The target was the endoribonuclease YbeY from a Myxococcales bacterium: MRRVAATICADWVTDAPTEVSLVITDDAGIRQLNQRWRGKDASTDVLSFPQFDPPVPRSAPCLGDVVISLETAVRQARDAGHGLSDEMIILLVHGLLHLLGCDHMESGEREQMDVLERAWLRRFRVNKGLVQRAGGS

The starting design was an 83-residue minibinder: PPNFIFRLKIFLPNGKIFSFTAEEAKELLKKFKNDPSLPEPKRAAAATALPFFDDDDDDDDAEIIAYLYPIVKEIVDEEEKNQ

Structure prediction before any mutation:
């Protein structure tokens, strides 16, 4: 997971050292965070808490937090038929792209977060079954 | 690379947060496997997780976190019972 985060962040934050936090919790914990900060009383698989509004500075000293529910990750890995390591990488990539503001990209480039996500997951040799089912292209 | 800091945190439903590096997580597991105040199943779980840190395989850190989370939660729950 560290190498995945380092590689993605190095592509975006090029001018200074940067920090990312991976926060592990369970379904109850992520539900509390989702309700408190997003106003949704529901569990989810991943939340991102960015330190910067897009565009993210090239010198950003900290990007923020990616929060994963361990309980949801275990269930999703089992349902998808791949290991927990693959699922955690999928969720981490998703969360990191949110920290970097990729969900605010213009549709004119077709630079949707799904395209970037699939490209990174292929580069890290993550199980393609789940990614291909989600991406559709 | 020395230009990137990857922090591991555990957030417990009671609101407690713990922050550590991968190296600090390894040192915690070494401590837990030898800690006589921990129940035997938790010491055994810590001992089971330590081999994942012995090679440079990034794919194993997710499983390491899966072992570490319930140990930290149990320790905090026991400390709260004693306070």
């Amino acid at each position: 997971m560290r190498r995945v985060a380092a590689t993605i962040c190095a592509d975006w934050v090029t001018d200074a050292p940067t920090e990312v936090s991976l926060v592990i919790t369970d379904d109850a914990g992520i539900r509390q965070l989702n309700q408190r900060w997003r106003g949704k009383d529901a569990s989810t698989d991943v939340l991102s808490f960015p330190q910067f509004d897009p565009p993210v500075p090239r010198s950003a000293p900290c990007l923020g937090d990616v929060v994963i529910s361990l309980e949801t990750a275990v269930r999703q890995a089992r349902d998808a038929g791949h290991g927990l390591s693959d699922e955690m990488i999928i969720l981490l990539v998703h969360g990191l792209l949110h920290l970097l503001g990729c969900d605010h990209m213009e549709s004119g480039e077709r630079e949707q977060m799904d395209v970037l996500e699939r490209a990174w997951l292929r580069r890290f040799r993550v199980n393609k079954g789940l990614v291909q089912r989600a991406g559709g292209s | 690379p020395p230009n990137f800091i990857f922090r591991l945190k555990i957030f417990l439903p009671n609101g407690k947060i713990f922050s550590f590096t991968a190296e600090e997580a390894k040192e915690l597991l070494k401590k837990f496997k030898n800690d006589p105040s921990l129940p035997e199943p938790k010491r055994a779980a810590a001992a089971t997780a330590l081999p994942f840190f012995d090679d440079d395989d990034d794919d194993d850190d997710a499983e390491i976190i899966a072992y570490l989370y319930p140990i930290v939660k149990e320790i905090v729950d026991e400390e709260e019972k004693n306070q």

The site centred on an exposed strand of the target, Thr18 to Thr25, flanked by its N-terminal helix and a helical surface around Ser85 and Met88. The binder paired its first strand with the target's, backbone to backbone, and laid its third helix alongside. Nothing here was measured: every structure and outcome came from a predictive model. Each candidate was compared with the reference, the best design up to that point.

## Candidate 1: F4W

The binder's Phe4, early in the pairing strand, rested on the target's Ala5, Ala6, Cys9, Thr18 and Val20. With tryptophan there, the design ranked about the same. The larger ring reached Leu63 but left Ala5, apparently trading one nonpolar contact for another.

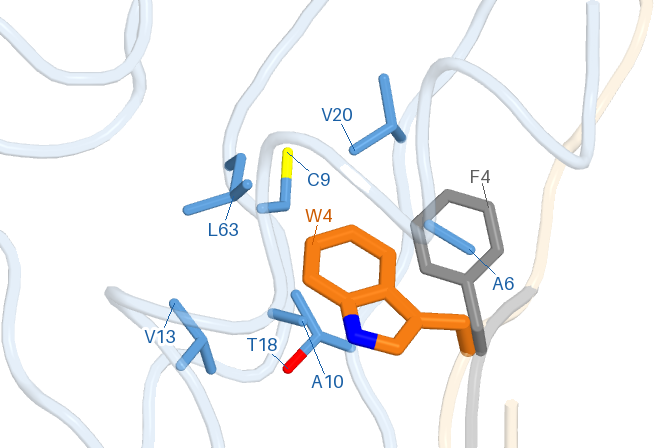
F4W near the target's Ala6, Cys9, Val20 and Leu63, with the old side chain gray, the new one orange and target residues blue. Only one of the repeated predictions is pictured each time, with dashes for its possible hydrogen bonds; the discussion ignores those that don't recur across predictions.

## Candidate 2: F6M

Further along the strand, Phe6 lay against the target's Met1, Arg2, Ala5 and Leu22. Methionine was predicted to bind more tightly, and this became the reference. It kept all those neighbours except Ala5, while the binder's Asp61 gained contact with Arg2. A flexible nonpolar chain may have fitted this space more easily than a rigid ring.

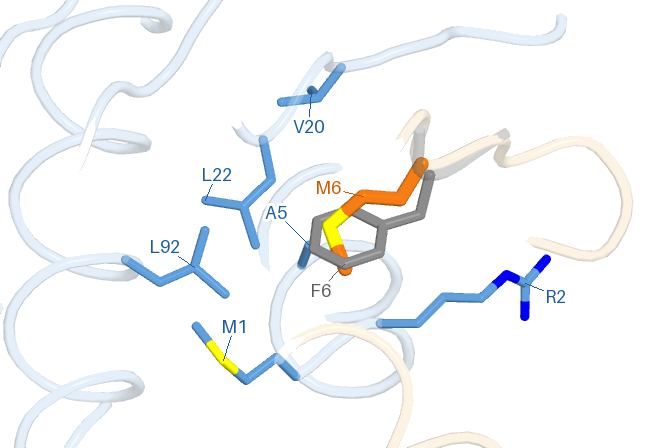
F6M with the target's Met1, Arg2, Ala5 and Leu22.

## Candidate 3: D58E

Asp58, on the binder's third helix, only grazed the target's Arg2 in this reference. Lengthening it to glutamate left the ranking essentially unchanged. Glu58 also just brushed Arg2, so the extra reach seemed to offer little.

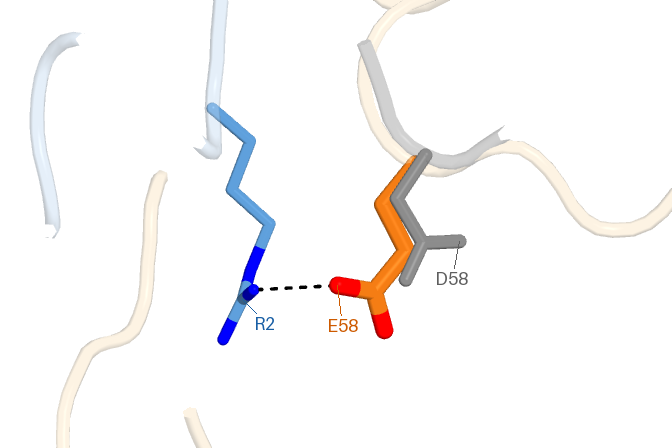
D58E beside the target's Arg2.

## Candidate 4: I5K, M6A, F11M

These swaps all lay in the pairing strand. Ile5 touched the target's Glu19; Met6 touched Met1, Arg2 and Leu22; and Phe11 covered Thr25, Gly29 and Leu33. The candidate ranked lower.

Lys5 lost the Glu19 contact despite its complementary charge, Ala6 no longer reached Met1, and Met11 kept the ring's partners. Alanine may have left too much space unfilled, but no swap was tested alone.

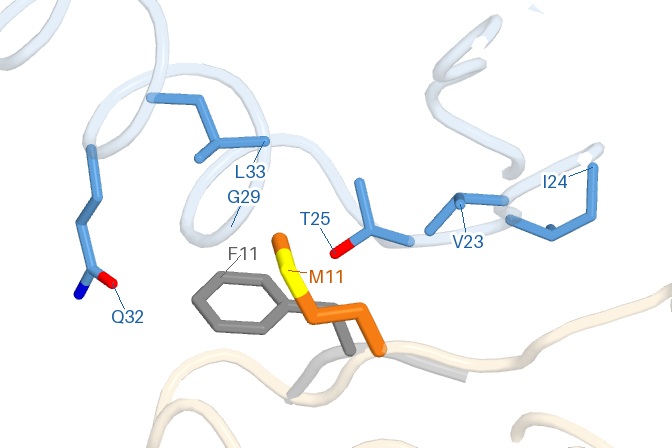
F11M with the target's Thr25, Gly29 and Leu33.

## Candidate 5: P1L

The binder's first residue, Pro1, sat on the target's Ala6. Leucine made no appreciable difference to predicted binding. It touched the same alanine, and a chain end probably offered little chance to bury a larger side chain.

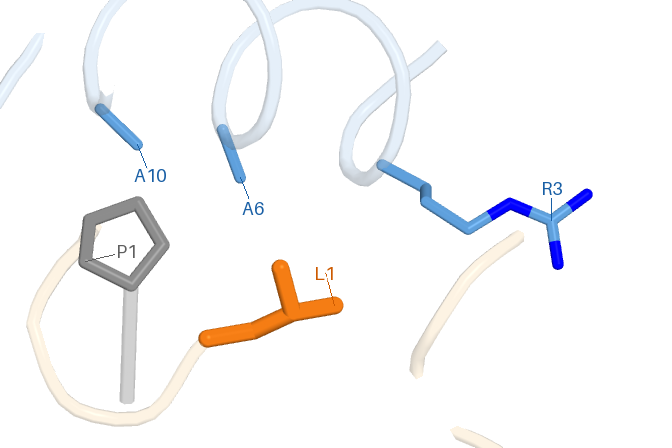
P1L near the target's Arg3, Ala6 and Ala10.

## Candidate 6: E63I

Glu63, on the third helix, contacted the target's Met1 and Ser85. The isoleucine version ranked level with the reference. It kept Ser85 and exchanged Met1 for Leu84, suggesting that neither the charge nor the added nonpolar surface mattered much here.

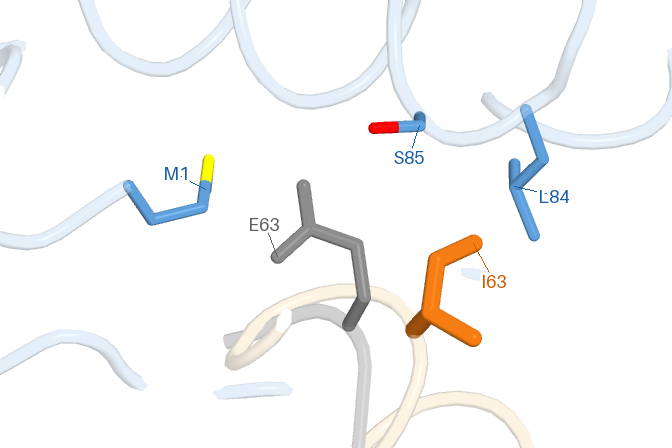
E63I with the target's Met1, Leu84 and Ser85.

## Candidate 7: A22Y

Ala22, in the binder's first helix, had no persistent contact with the target. With tyrosine in its place the design ranked higher, and the swap was carried forward.

Tyr22 made no persistent contact either. Elsewhere, the binder's Met6 moved from the target's Met1 to Leu92, and its Ala66 met Met88. The ring may have adjusted the binder's own packing, though the contacts did not establish a cause.

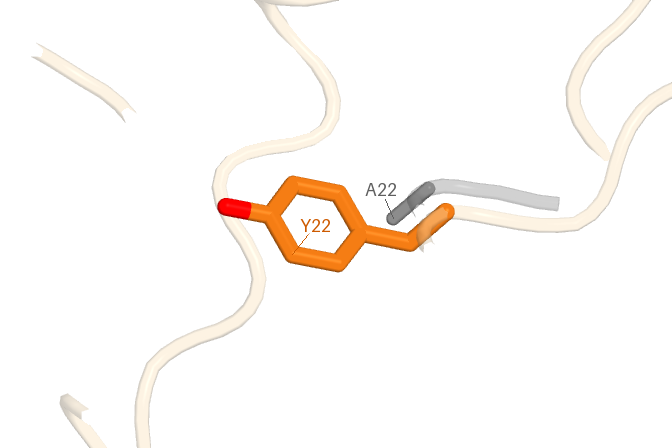
A22Y, with no target residue close enough to be drawn.

## Candidate 8: A62S

Ala62, in the third helix, leaned on the target's Met1. Predicted binding held steady with serine. The contact remained, and the similarly small side chain evidently fitted without its hydroxyl finding a hydrogen-bond partner on the target.

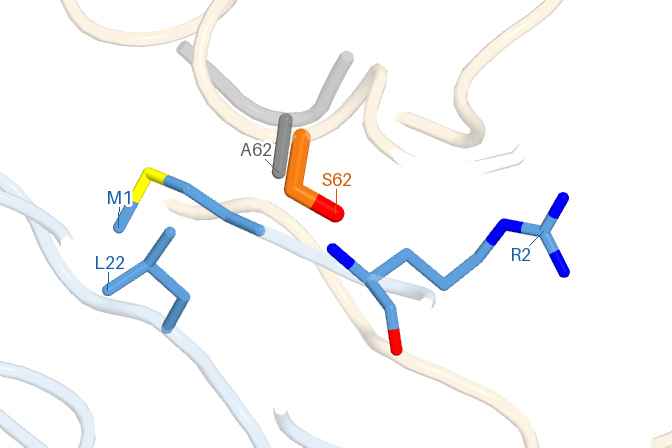
A62S near the target's Met1, Arg2 and Leu22.

## Candidate 9: N3R

Just before the strand, the binder's Asn3 touched the target's Pro17 and shared a backbone hydrogen bond with Thr18. Arginine ranked neither higher nor lower. It kept the Thr18 bond and hydrogen-bonded to the backbone of Val13 and Thr14, but left Pro17. Such exposed bonds compete with water, which may explain why they added so little.

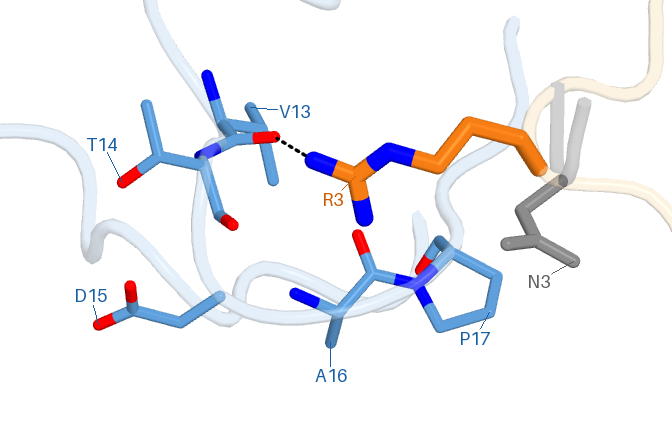
N3R beside the target's loop from Val13 to Pro17.

## Candidate 10: I5S, F11L, A66K

In the strand, Ile5 lay on the target's Glu19, and Phe11 on Thr25, Gly29 and Leu33. In the third helix, Ala66 touched Leu70 and Met88. Together the swaps were predicted to bind better, and all three entered the reference.

Ser5 gave up Glu19 and Leu11 gave up Gly29, but both kept their backbone hydrogen bonds. Lys66 lay against Leu84 instead. The binder's Lys9 gained a salt bridge to the target's Asp65, and its Tyr22 and Asp56 reached Arg2 and Arg3, respectively. The binder may have settled into a better position overall, with no single swap clearly responsible.

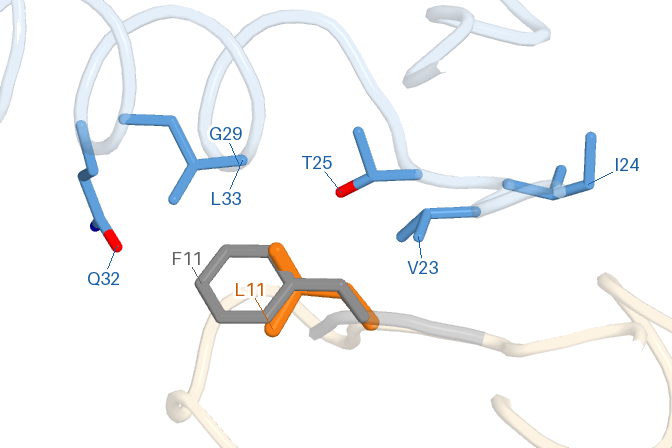
F11L with the target's Thr25, Gly29 and Leu33.

## Candidate 11: F4V

The binder's Phe4 still covered the target's Ala5, Ala6, Cys9, Thr18 and Val20. Shrinking it to valine barely moved the ranking. Val4 lost Ala5 and Val20, but the binder's Met6 picked up Val20 and Met1, and its Arg7 formed a salt bridge with Glu19. The neighbours may have compensated, and with tryptophan also tolerated, size seemed flexible here.

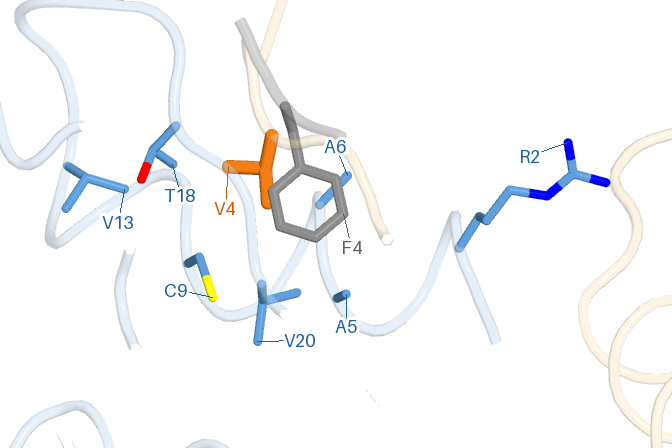
F4V among the target's Ala5, Ala6, Cys9, Thr18 and Val20.

## Candidate 12: R7K, D56P, Y69F

The strand residue Arg7 rested on the target's Glu19, the loop residue Asp56 formed a salt bridge with Arg3, and Tyr69 on the third helix covered Ile24, Thr25 and Leu70. This combination was predicted to bind more weakly.

Lys7 kept its predecessor's contacts, and Phe69 kept its own and added Asp26, but Pro56 lost hold of the target. The missing salt bridge was a plausible cause, although the binder's Met6 and Leu8 also lost contact with Leu92 and Leu22, respectively.

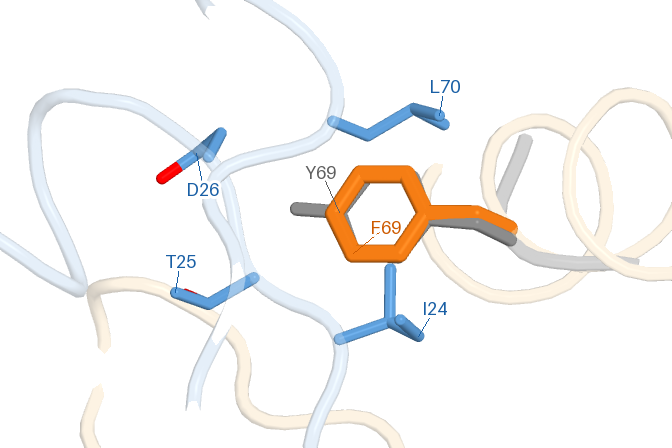
Y69F with the target's Ile24, Thr25, Asp26 and Leu70.

## Candidate 13: R7K, D58Y, I65F

The binder's Arg7 touched the target's Glu19, and its Ile65 sat on Ile24 and Met88. Asp58 was by now closely engaged, hydrogen-bonding to the target's backbone from Met1 to Val4. The three swaps gave a design that ranked lower.

Lys7 gained a salt bridge to Glu19, but Tyr58 made no lasting contact and Phe65 lost Met88. The first turn of a helix exposes backbone NH groups that a carboxylate can cap, so losing Asp58 probably contributed.

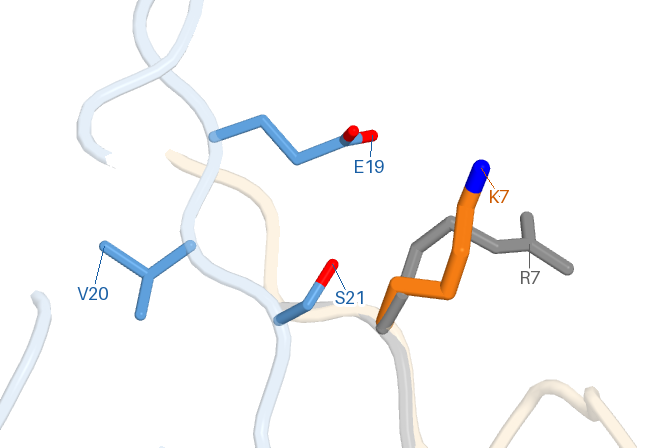
R7K with the target's Glu19, Val20 and Ser21.

## Candidate 14: I10A, P13L, D58Y

Ile10, in the strand, scarcely reached the target's Ile24, and Pro13, in the following loop, touched Asp26. Asp58 held the start of the target's first helix. Predicted binding was far worse.

Ala10 remained marginal, and Leu13 shifted to Ala28. Tyr58 kept a backbone bond to Met1 and lay against Arg3, Val4 and Phe124, but the side-chain capping bonds were gone. That loss may have combined with damage to the binder's own fold from the other swaps.

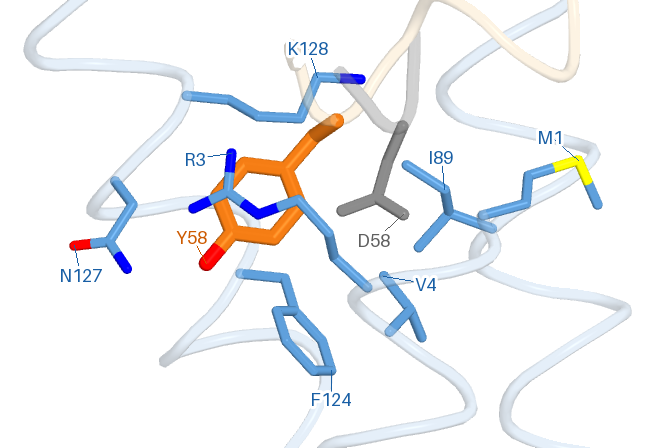
D58Y near the target's Met1, Arg3, Val4 and Phe124.

## Candidate 15: L11V, D58N, D61R

The binder's Leu11 rested on the target's Thr25 and Leu33. Asp58 capped the N-terminal helix, while Asp61 hydrogen-bonded to the backbone of Met1 and Arg2 and formed a salt bridge with Arg2. The candidate ranked much lower.

Val11 kept its backbone bonds but lost its side-chain contacts. Asn58 merely skimmed Arg3, and Arg61 had no stable partner. Removing negative charge and adding positive charge beside the target's arginines probably released this end of the interface, though the shorter Val11 may have shared the blame.

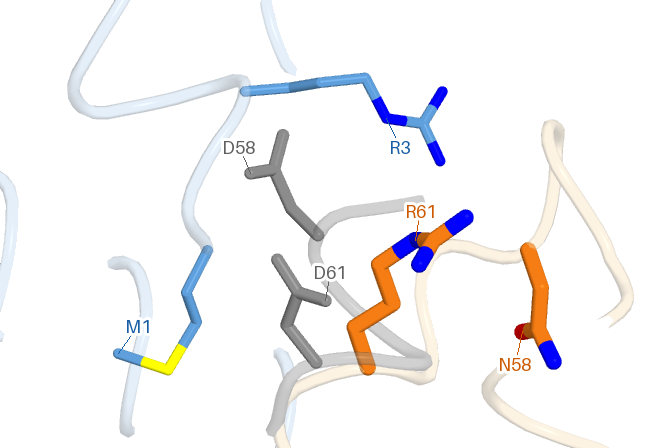
D58N and D61R near the target's Met1 and Arg3, with the old binder laid onto the new pose.

## Candidate 16: P41K

Pro41, in the binder's second helix, made no regular contact with the target. The ranking stayed much the same with lysine. No contact appeared, as would be expected of a position away from the interface.

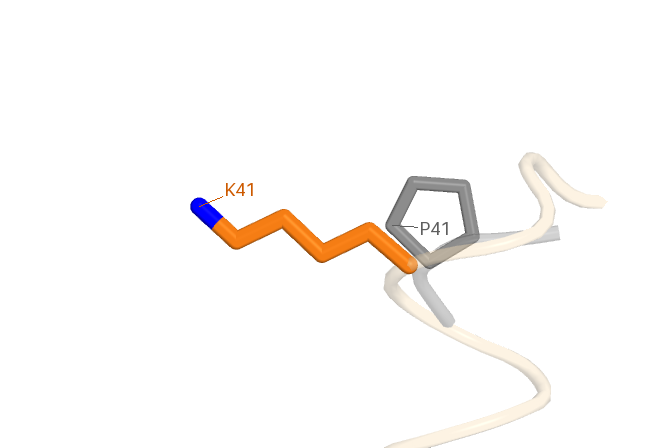
P41K, with no target residue near enough to show.

## Candidate 17: D59E

Asp59, on the third helix, hydrogen-bonded to the target's Ser85 and sat close to the like-charged Asp86. Glutamate was predicted to bind about equally well. It still touched Ser85, without the hydrogen bond, and remained near Asp86, suggesting that the bond counted for little.

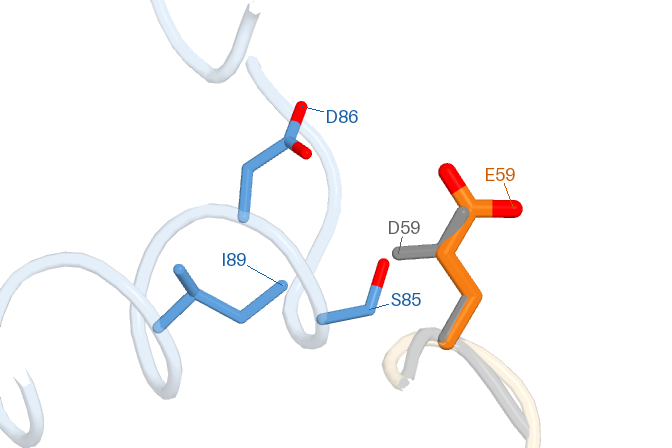
D59E with the target's Ser85, Asp86 and Ile89.

## What the target favored

The best design was candidate 10, carrying F6M, A22Y, I5S, F11L and A66K. It ranked far higher than the start, and its interface was predicted with confidence.

Its sequence was: PPNFSMRLKILLPNGKIFSFTYEEAKELLKKFKNDPSLPEPKRAAAATALPFFDDDDDDDDAEIIKYLYPIVKEIVDEEEKNQ

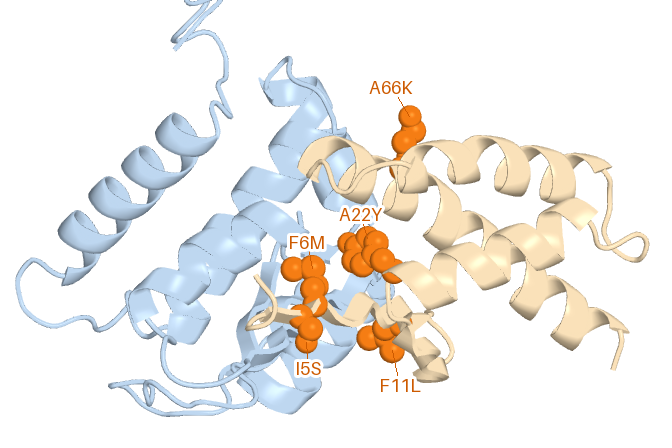
The final complex, with the target pale blue, the binder pale orange and the side chains that differ from the start as orange spheres.

The predictions favored a binder strand paired with the target's Thr18 to Thr25, supported by nonpolar side chains. Methionine outranked phenylalanine at binder position 6, near the target's Leu22 and Leu92, while position 4 accepted nonpolar residues of very different sizes. Leu11 reached the target's Leu33, and Lys9 paired with its Asp65. On the third helix, Ile65 and Tyr69 covered the target's Ile24 and its surroundings. Tyrosine at binder position 22 helped, perhaps indirectly.

At the target's positively charged N-terminus, the predictions favored acidic residues: Asp56 for Arg3, Asp61 for Arg2, and Asp58 as a helix cap. Every candidate that removed one of these charges ranked lower, although each carried other swaps too. With the same caveat, the results argued against alanine at position 6, valine at 11, tyrosine at 58 and arginine at 61. The single swaps at binder positions 1, 3, 41, 59, 62 and 63 changed little, even when they made new contacts.